Engineer: The target is a curlin associated repeat-containing protein from Rhizobium, and the sequence may be just one domain of it. What sort of site does it offer?

Analyst: Mostly a face of beta strands carrying small and hydrophobic side chains, with charged and polar loops alongside and a helical segment nearby.

Engineer: Here is the target: MSTRTLLFSAAFALVSTAAFAGGNVSVTSQSGNGNVSAIGQVGHGNFAGIGQVGKGNYGQSIQTGRDNISATAQFGKNNQSYTTQAGRDNLSATVQFSHGNYSETTQSGKNNTSVTVQH

And here is the starting binder, a nanobody: EVQLVESGGGLVQAGGSLGLSCSASGLTLPPIVSGWYRQAPGKQREFVARIRGSGKLSYADTVKGRFTISRDNAKNTVYLQMNSLKPEDTAVYYCSSLLYNFLEYWGQGTLVTVSS

The predicted pose of the binder on its target:
Amino acid sequence: MSTRTLLFSAAFALVSTAAFAGGNVSVTSQSGNGNVSAIGQVGHGNFAGIGQVGKGNYGQSIQTGRDNISATAQFGKNNQSYTTQAGRDNLSATVQFSHGNYSETTQSGKNNTSVTVQH
Amino acid sequence: EVQLVESGGGLVQAGGSLGLSCSASGLTLPPIVSGWYRQAPGKQREFVARIRGSGKLSYADTVKGRFTISRDNAKNTVYLQMNSLKPEDTAVYYCSSLLYNFLEYWGQGTLVTVSS
Repeated sequence: MSTRTLLFSAAFALVSTAAFAGGNVSVTSQSGNGNVSAIGQVGHGNFAGIGQVGKGNYGQSIQTGRDNISATAQFGKNNQSYTTQAGRDNLSATVQFSHGNYSETTQSGKNNTSVTVQH
Repeated sequence: EVQLVESGGGLVQAGGSLGLSCSASGLTLPPIVSGWYRQAPGKQREFVARIRGSGKLSYADTVKGRFTISRDNAKNTVYLQMNSLKPEDTAVYYCSSLLYNFLEYWGQGTLVTVSS
């Protein structure tokens, strides 16, 4: 908990001030071996963050529209997460611990909220 | 340790107003987004209002024009001002914040009861 928090907090201090009008923001942090992240953003004001600690984790976030927020945290091995958001102001937060978890989140419309915790 | 604590819930007559607060401790950076959600008896938890780190606001259609979300970053506190309350607004209100560790934190909730 605290080690992962310190790692992400230090990495984000400079990035948190970078949001500008019309822009999208992506933040990735990878620690360990063989982790893969992929972020695709089309539109304005979208935020996607993927944090990975461990081995062989795969995280993907695809956002189309405005002001969508996606955050994924993976701790462990071979966890897989796929997030797709289409619309406005949708929020997805996914955290995966341990090994071999699979998560798939699809949101369409506006103001949807998804929070996923896997152990 | 990050903790969120709601306060300000209570009993109010229809047409009245009530202000909720969500105080956060243990923050190192302002949240990516903070929000209010509510759960009425026998119903699923639903989105009420959201404020992004940029200051951009969003509201559920059912509360737009009656509720106002705001924040005070110096106090690490998010507010929900609820006006023109209806019996249908009766629920436990929860605050939530998504932080830069990509984890979502929830408060324990505060009960709002709107009597007719």

Analyst: Numbering runs sequentially along each chain, not by an antibody scheme. All structures and binding changes here are predictions, not measurements. Each trial is compared with the working design, the best one so far.

Engineer: The first trial changes the binder's Leu29 to Phe in CDR1, Ser58 to Val in CDR2, and Tyr100 to Phe and Phe102 to Met in CDR3. How does it fare?

Analyst: It comes out behind in the prediction. The binder's Phe102 lies across the target's strands, and Met keeps only part of that footprint, losing Val27, Ile50, Gly51 and Thr72. The new rings at 29 and 100 keep the old contacts, and Val58 rests against target Asp89. Losing the flat ring at 102 is a plausible cause, though it isn't isolated.

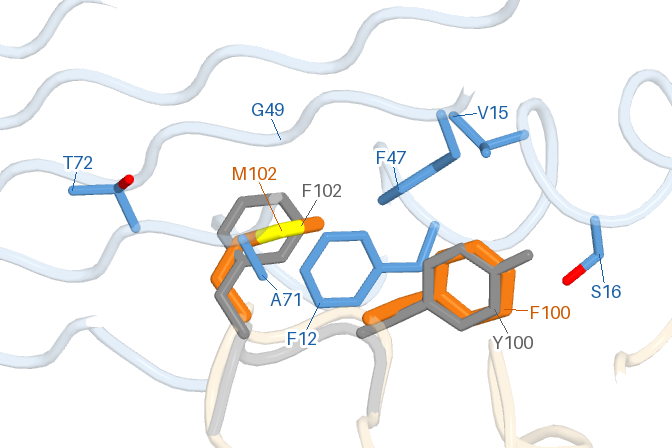
Phe102 to Met and Tyr100 to Phe near target Phe12, Phe47 and Ala71, with old side chains gray, new ones orange and target residues blue. Only one of the repeated predictions is pictured each time, with dashes for its possible hydrogen bonds; the text goes by what most predictions agree on, which may be fewer bonds.

Engineer: What about Lys56 to Tyr, in CDR2?

Analyst: Predicted affinity is far lower. The lysine forms a salt bridge with target Asp67, which a neutral ring cannot do. The variant has no reliable placement on the target, so its contacts can't be read.

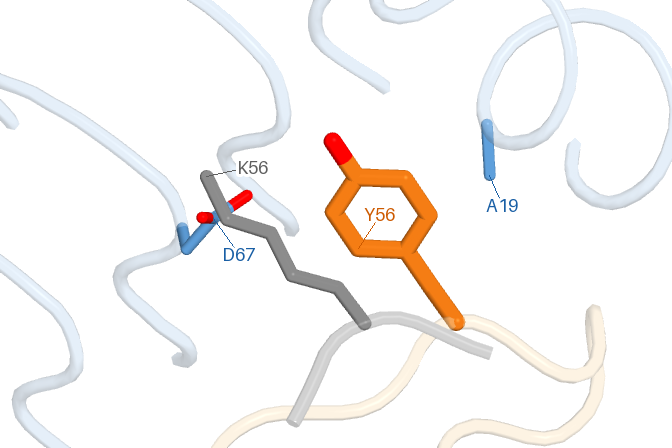
Lys56 to Tyr, with target Ala19 and Asp67.

Engineer: Take Arg50 to Lys in CDR2, with Leu98 to Ile, Tyr100 to His and Glu104 to Asp in CDR3.

Analyst: That is predicted to bind far worse, with no trustworthy pose. The binder's Arg50 hydrogen-bonds to the target's Thr113 and Asp89 backbone and lies against Leu91. Its Leu98 and Tyr100 provide hydrophobic packing, while Glu104 does little. The replacements look conservative, but the blame can't be divided among them.

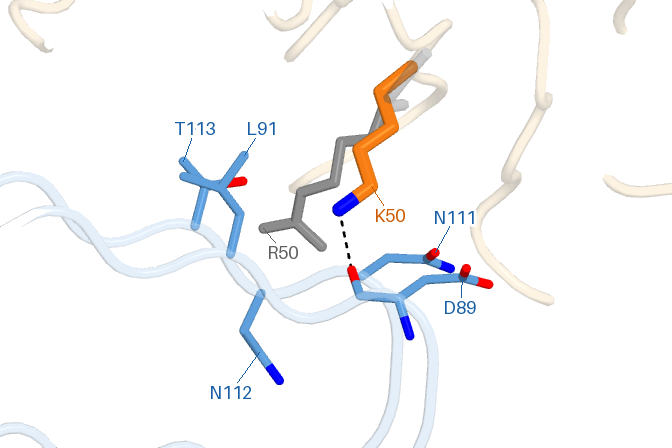
Arg50 to Lys, with target Asp89, Leu91 and Thr113.

Engineer: And Ile32 to Thr alone, in CDR1?

Analyst: It is predicted to diminish binding greatly. Ile32 sits against the target's Phe47, and with Thr the model finds no convincing complex. A smaller, more polar side chain probably covers that aromatic ring poorly.

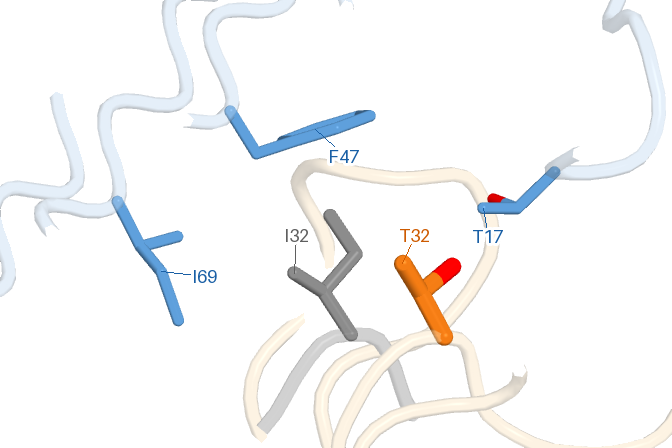
Ile32 to Thr, with target Thr17, Phe47 and Ile69.

Engineer: How does Lys56 to Leu do?

Analyst: Predicted affinity is lower. Leucine still touches target Asp67 but forms no salt bridge, and the binder's Lys64 now sits near the like-charged target Lys110. Taken with the tyrosine result, this suggests that the positive charge at 56 matters.

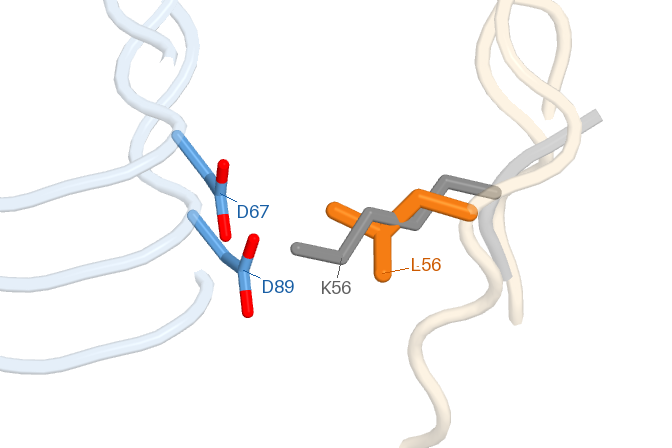
Lys56 to Leu, with target Asp67 and Asp89.

Engineer: Next come Leu29 to Ala and Val33 to Ala in CDR1, with Lys56 to Arg and Tyr59 to Thr in CDR2.

Analyst: This comes out ahead in the prediction and becomes the working design, with all four carried forward. Arg56 keeps the salt bridge to target Asp67, despite lying near target Arg66. The others give up contacts: Ala29 leaves target Ala13, Ala33 loses most of the packing on target Ile69 and Leu91, and Thr59 drops a backbone hydrogen bond to target Asn111. The contacts don't explain the gain.

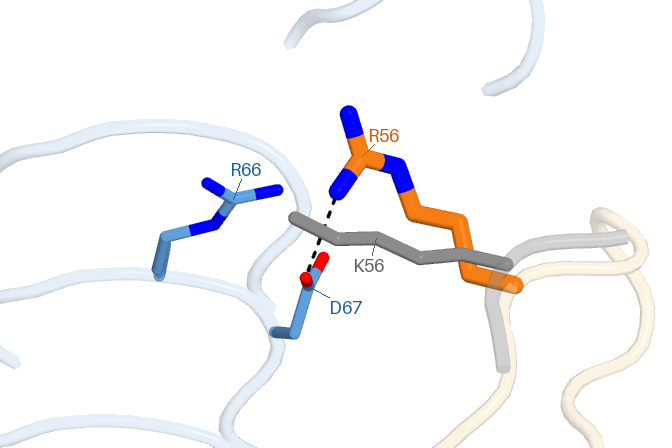
Lys56 to Arg, with target Arg66 and Asp67.

Engineer: On that design, what do Ser58 to Arg and Thr59 to His do?

Analyst: The pair is predicted to bind worse. Ser58 hydrogen-bonds to target Asp89 in the working design. Arginine makes a salt bridge there instead, but approaches the target's Arg66 and Arg88, while the binder's Arg52 switches its bridge from Asp89 to Asp67. His59 makes no lasting contact. Crowded positive charges may outweigh the new pairing.

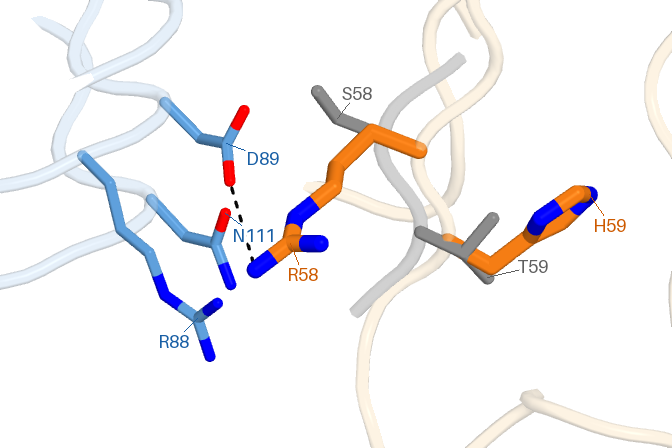
Ser58 to Arg and Thr59 to His, with target Arg88, Asp89 and Asn111.

Engineer: What about Ile32 to Leu, with Gly53 to Ser in CDR2?

Analyst: It comes out behind in the prediction. Leu32 keeps target Phe47 and adds Ile69, Ser53 brushes target Phe20, and the binder's Leu98 reaches target Leu91. Added contacts don't account for a loss, though isoleucine's shape or glycine's backbone freedom might matter.

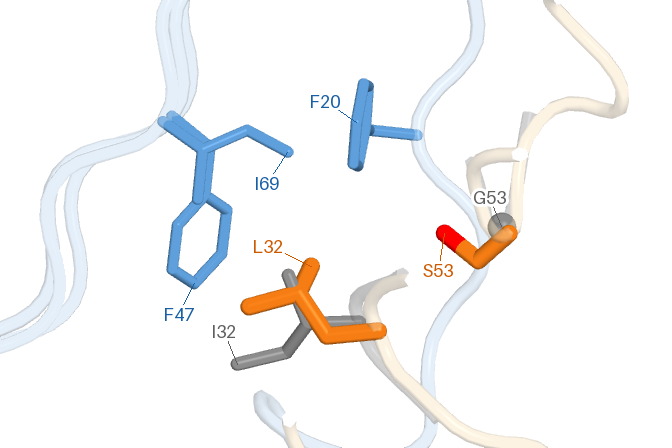
Ile32 to Leu and Gly53 to Ser, with target Phe20, Phe47 and Ile69.

Engineer: And Arg50 to Lys by itself?

Analyst: Predicted affinity is much lower. Lysine keeps the hydrogen bond to the target's Asp89 backbone but loses Thr113, trades Leu91 for Ile69, and the binder shifts. In this design, arginine's longer reach and broad head seem to help hold the pose.

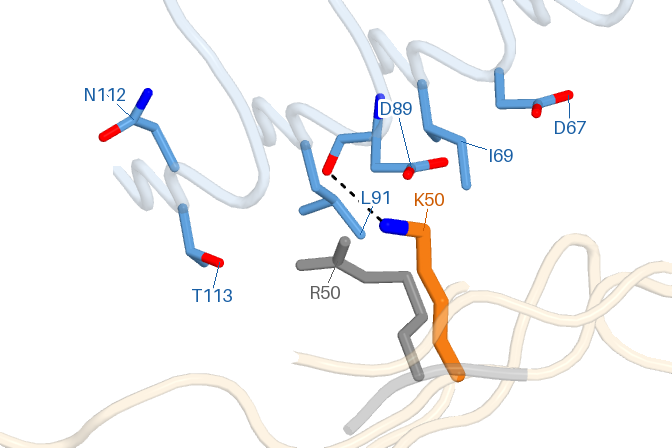
Arg50 to Lys, with target Ile69, Asp89, Leu91 and Thr113.

Engineer: What happens with Tyr100 to Met?

Analyst: Predicted affinity is about the same, so the working design stays. Tyrosine leans on target Phe47, while methionine leans on Phe12 in the target's helix. One hydrophobic contact apparently substitutes for another.

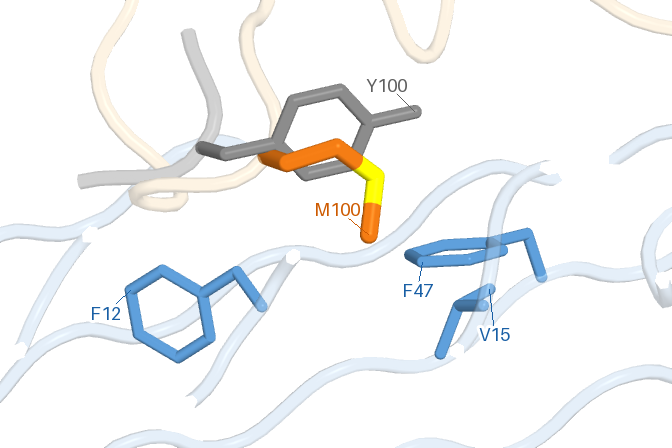
Tyr100 to Met, with target Phe12, Val15 and Phe47.

Engineer: Now Tyr100 to Ile together with Phe102 to Leu.

Analyst: Together they are predicted to diminish binding. Ile100 moves from target Phe47 to Ser9, Phe12 and Ala13. Leu102 picks up target Phe12 but loses Val27, Gly51 and Thr72. Glycines leave a strand's surface open, which probably suits a flat ring better than a branched chain.

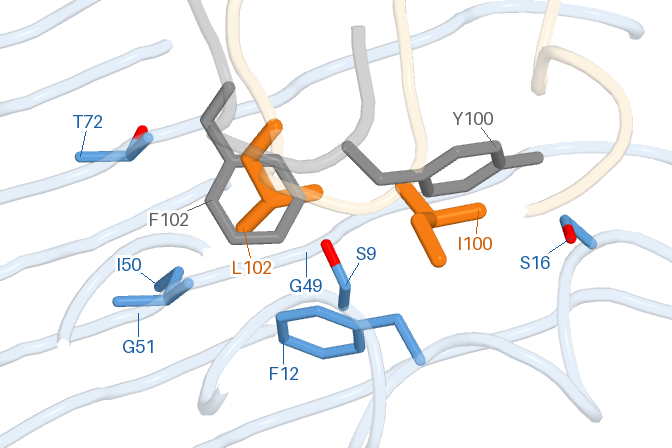
Phe102 to Leu and Tyr100 to Ile, with target Phe12, Gly49, Ile50 and Gly51.

Engineer: How about Glu104 to Phe?

Analyst: It is predicted to boost binding, and Phe104 joins the working design. Glutamate only grazes the target's Leu91, Ala93 and Val115, whereas phenylalanine settles against all three. This replacement stands alone, and the likely reason is that a nonpolar ring covers a hydrophobic patch that a charged group cannot use.

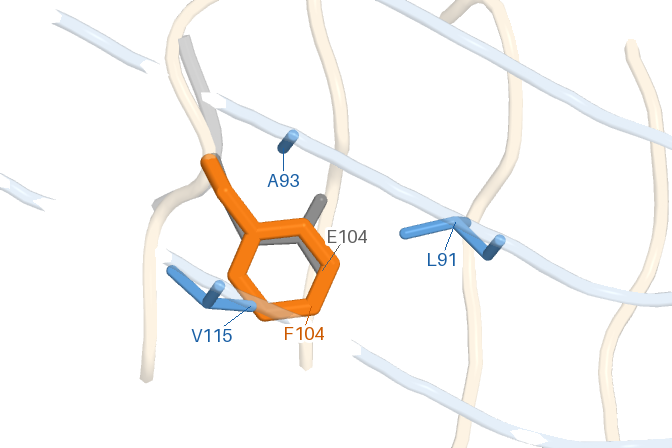
Glu104 to Phe, with target Leu91, Ala93 and Val115.

Engineer: What do Ala33 to Leu and Arg50 to Gln give?

Analyst: A variant predicted to bind far worse, with no dependable pose. Glutamine removes the charge and reach that Arg50 brings to target Asp89, Leu91 and Thr113. Leucine adds bulk where Ala33 just skims target Ile69. Either could be responsible.

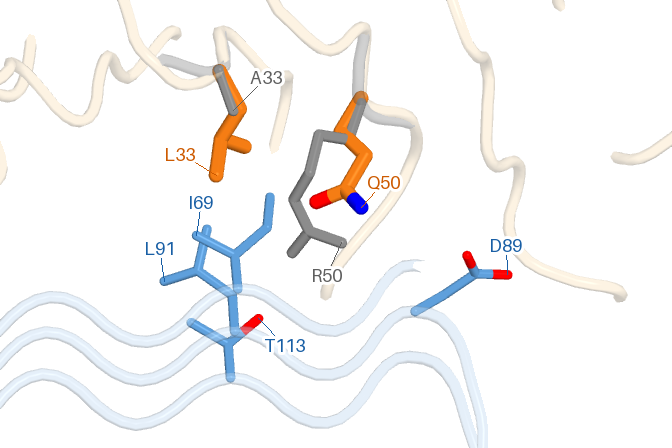
Arg50 to Gln and Ala33 to Leu, laid onto the earlier pose, with target Ile69, Asp89, Leu91 and Thr113.

Engineer: Consider Arg56 to Ser and Thr59 to Tyr, plus Asn101 to Lys and Leu103 to Phe in CDR3.

Analyst: Predicted affinity is lower. Tyr59 restores the backbone bond to target Asn111, Phe103 adds target Phe75 to Val95, and position 101 stays marginal. But Ser56 loses the bridge to target Asp67, the binder's Tyr100 leaves target Phe47, and its Phe102 trades target Val27 and Gly51 for Ala73. The lost charge fits earlier results, without being isolated here.

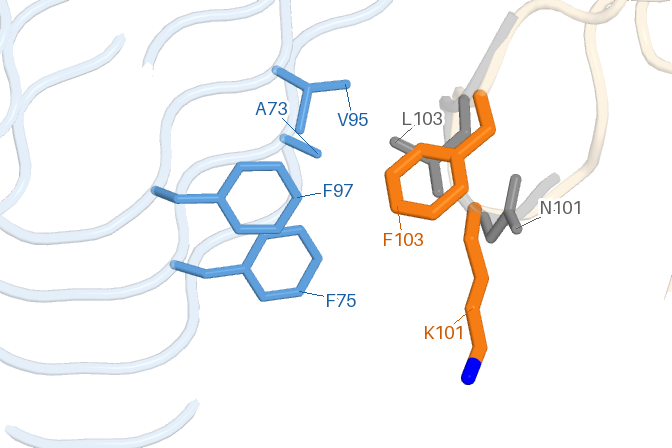
Leu103 to Phe and Asn101 to Lys, with target Ala73, Phe75 and Val95.

Engineer: What about Arg52 to Ser and Ser58 to Gly in CDR2, with Tyr100 to Ala and Phe102 to Leu?

Analyst: That comes out behind in the prediction. Ser52 loses arginine's hydrogen bond to the target's Asp67 backbone and its bridge to Asp89, and Gly58 also lets go of Asp89. Ala100 has no stable partner, and Leu102 covers less of the strands. The binder moves, and a new backbone bond from its Thr59 to target Asn111 apparently can't compensate.

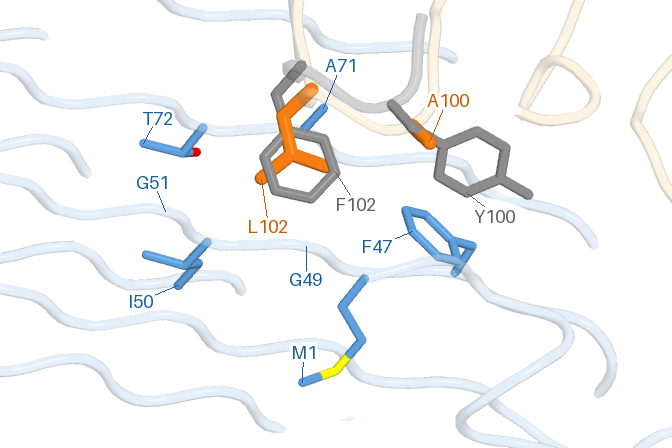
Phe102 to Leu and Tyr100 to Ala, with target Phe47, Gly49, Ile50 and Ala71.

Engineer: And Tyr100 to Val alone?

Analyst: It comes out level in the prediction, and tyrosine stays. Like methionine, valine exchanges target Phe47 for Phe12, so this position doesn't seem to need a ring.

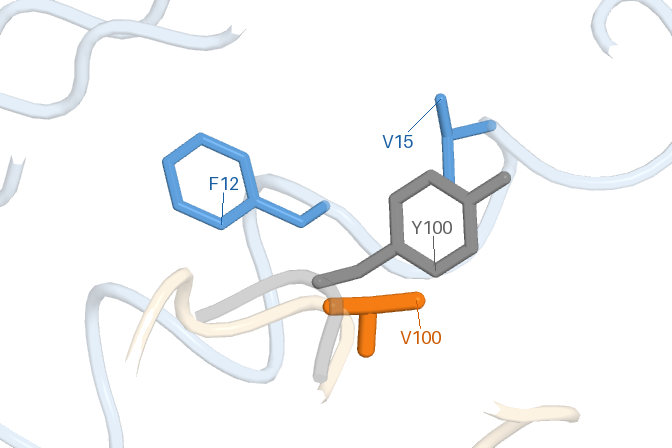
Tyr100 to Val, with target Phe12 and Val15 and the old binder laid onto the new pose.

Engineer: How do Ser58 to Tyr and Phe104 to Leu compare?

Analyst: They are predicted to bind about as well, and neither is kept. Tyr58 hydrogen-bonds to target Asp67 instead of Asp89 and lies along both and Arg88, while the binder's Arg50 takes over the Asp89 salt bridge from Arg52. Leu104 loses target Leu91 and hardly reaches Ala93 and Val115. A gain and a loss may be cancelling.

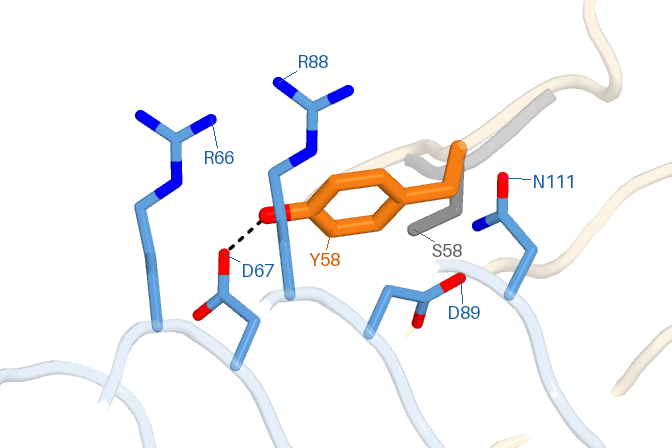
Ser58 to Tyr, with target Asp67, Arg88 and Asp89 and the old binder laid onto the new pose.

Engineer: What about Ile32 to Tyr with Phe104 to Ile?

Analyst: The variant falls far behind in the prediction. Tyr32 still meets target Phe47, but the pose changes and the binder's Tyr100 loses that same residue. Ile104 keeps target Ala93 and Val115 but misses Leu91. Bulk at 32 may displace the binder, though the two effects can't be separated.

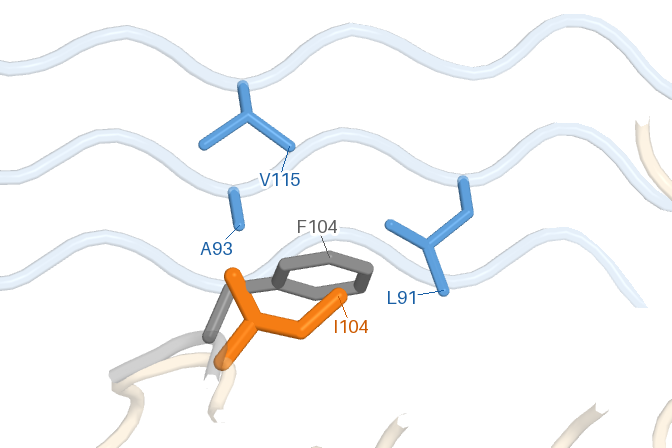
Phe104 to Ile, with target Leu91, Ala93 and Val115.

Engineer: Now Pro31 to Ile in CDR1, with Arg50 to Lys.

Analyst: This is predicted to bind better, and both enter the working design. Neither residue at 31 holds a target contact, and Lys50 keeps only the bond to the target's Asp89 backbone. The binder's Arg52 now bridges to target Asp67 instead of Asp89 and bonds to the Gly45 backbone, while its Ser58 switches its hydrogen bond to target Asn111. Lys50 alone was strongly unfavorable in an earlier design, so context seems decisive. Removing proline may relax CDR1, and Phe104 now covers target Leu91, but the contacts don't settle the cause.

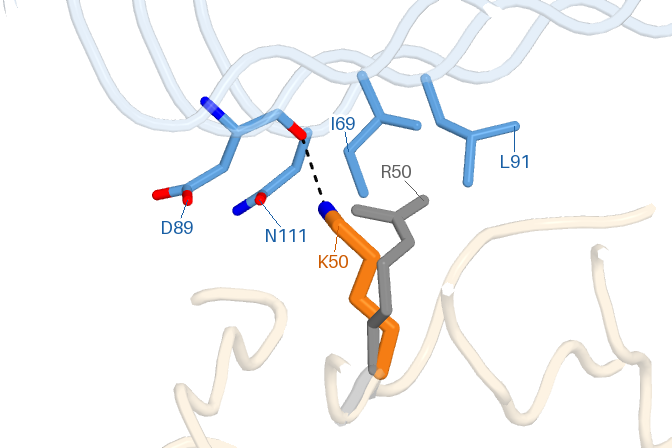
Arg50 to Lys, with target Ile69, Asp89, Leu91 and Asn111 and the old binder laid onto the new pose.

Engineer: Which design is best overall?

Analyst: That one, carrying Ala29, Ile31, Ala33, Lys50, Arg56, Thr59 and Phe104. It is predicted to bind far better than the start, with a confidently modelled interface. Its sequence is: EVQLVESGGGLVQAGGSLGLSCSASGLTAPIIASGWYRQAPGKQREFVAKIRGSGRLSTADTVKGRFTISRDNAKNTVYLQMNSLKPEDTAVYYCSSLLYNFLFYWGQGTLVTVSS

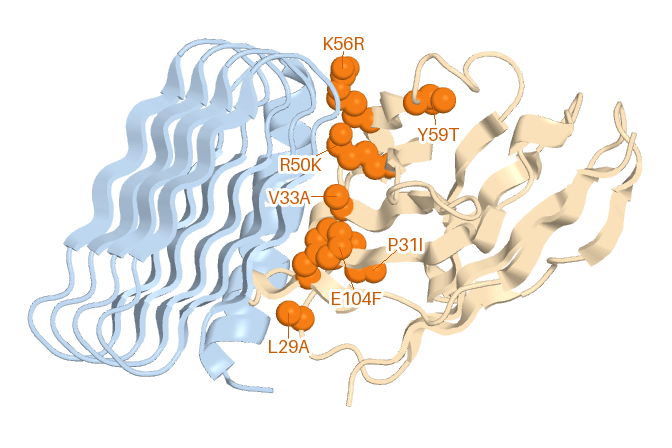
The whole final complex, with the target pale blue, the binder pale orange and side chains that differ from the start as orange spheres.

Engineer: So what does this target want from a binder?

Analyst: On the strands, the predictions favor hydrophobic cover: binder Phe102 over the target's Gly49, Gly51 and their neighbors, Phe104 on target Leu91, Ala93 and Val115, and Ile32 against target Phe47. The binder's Leu98 and Leu103 add packing on target Ala71 and Val95, and position 100 accepts Tyr, Met or Val.

At the loops, they favor Lys or Arg at binder position 56, facing target Asp67. The best design also uses Arg52 there, Arg56 and Lys50 at target Asp89, and framework contacts from Tyr37, Phe47 and Asp61 to target Thr113, Asn111 and Lys110, respectively.

They disfavor a neutral residue at 56, a small polar one at 32 and an acid at 104. On evidence from combined replacements only, they also argue against losing the ring at 102 or adding positive charge at 58, near target Arg66 and Arg88. At 50, the choice between Arg and Lys depends on the rest of the binder.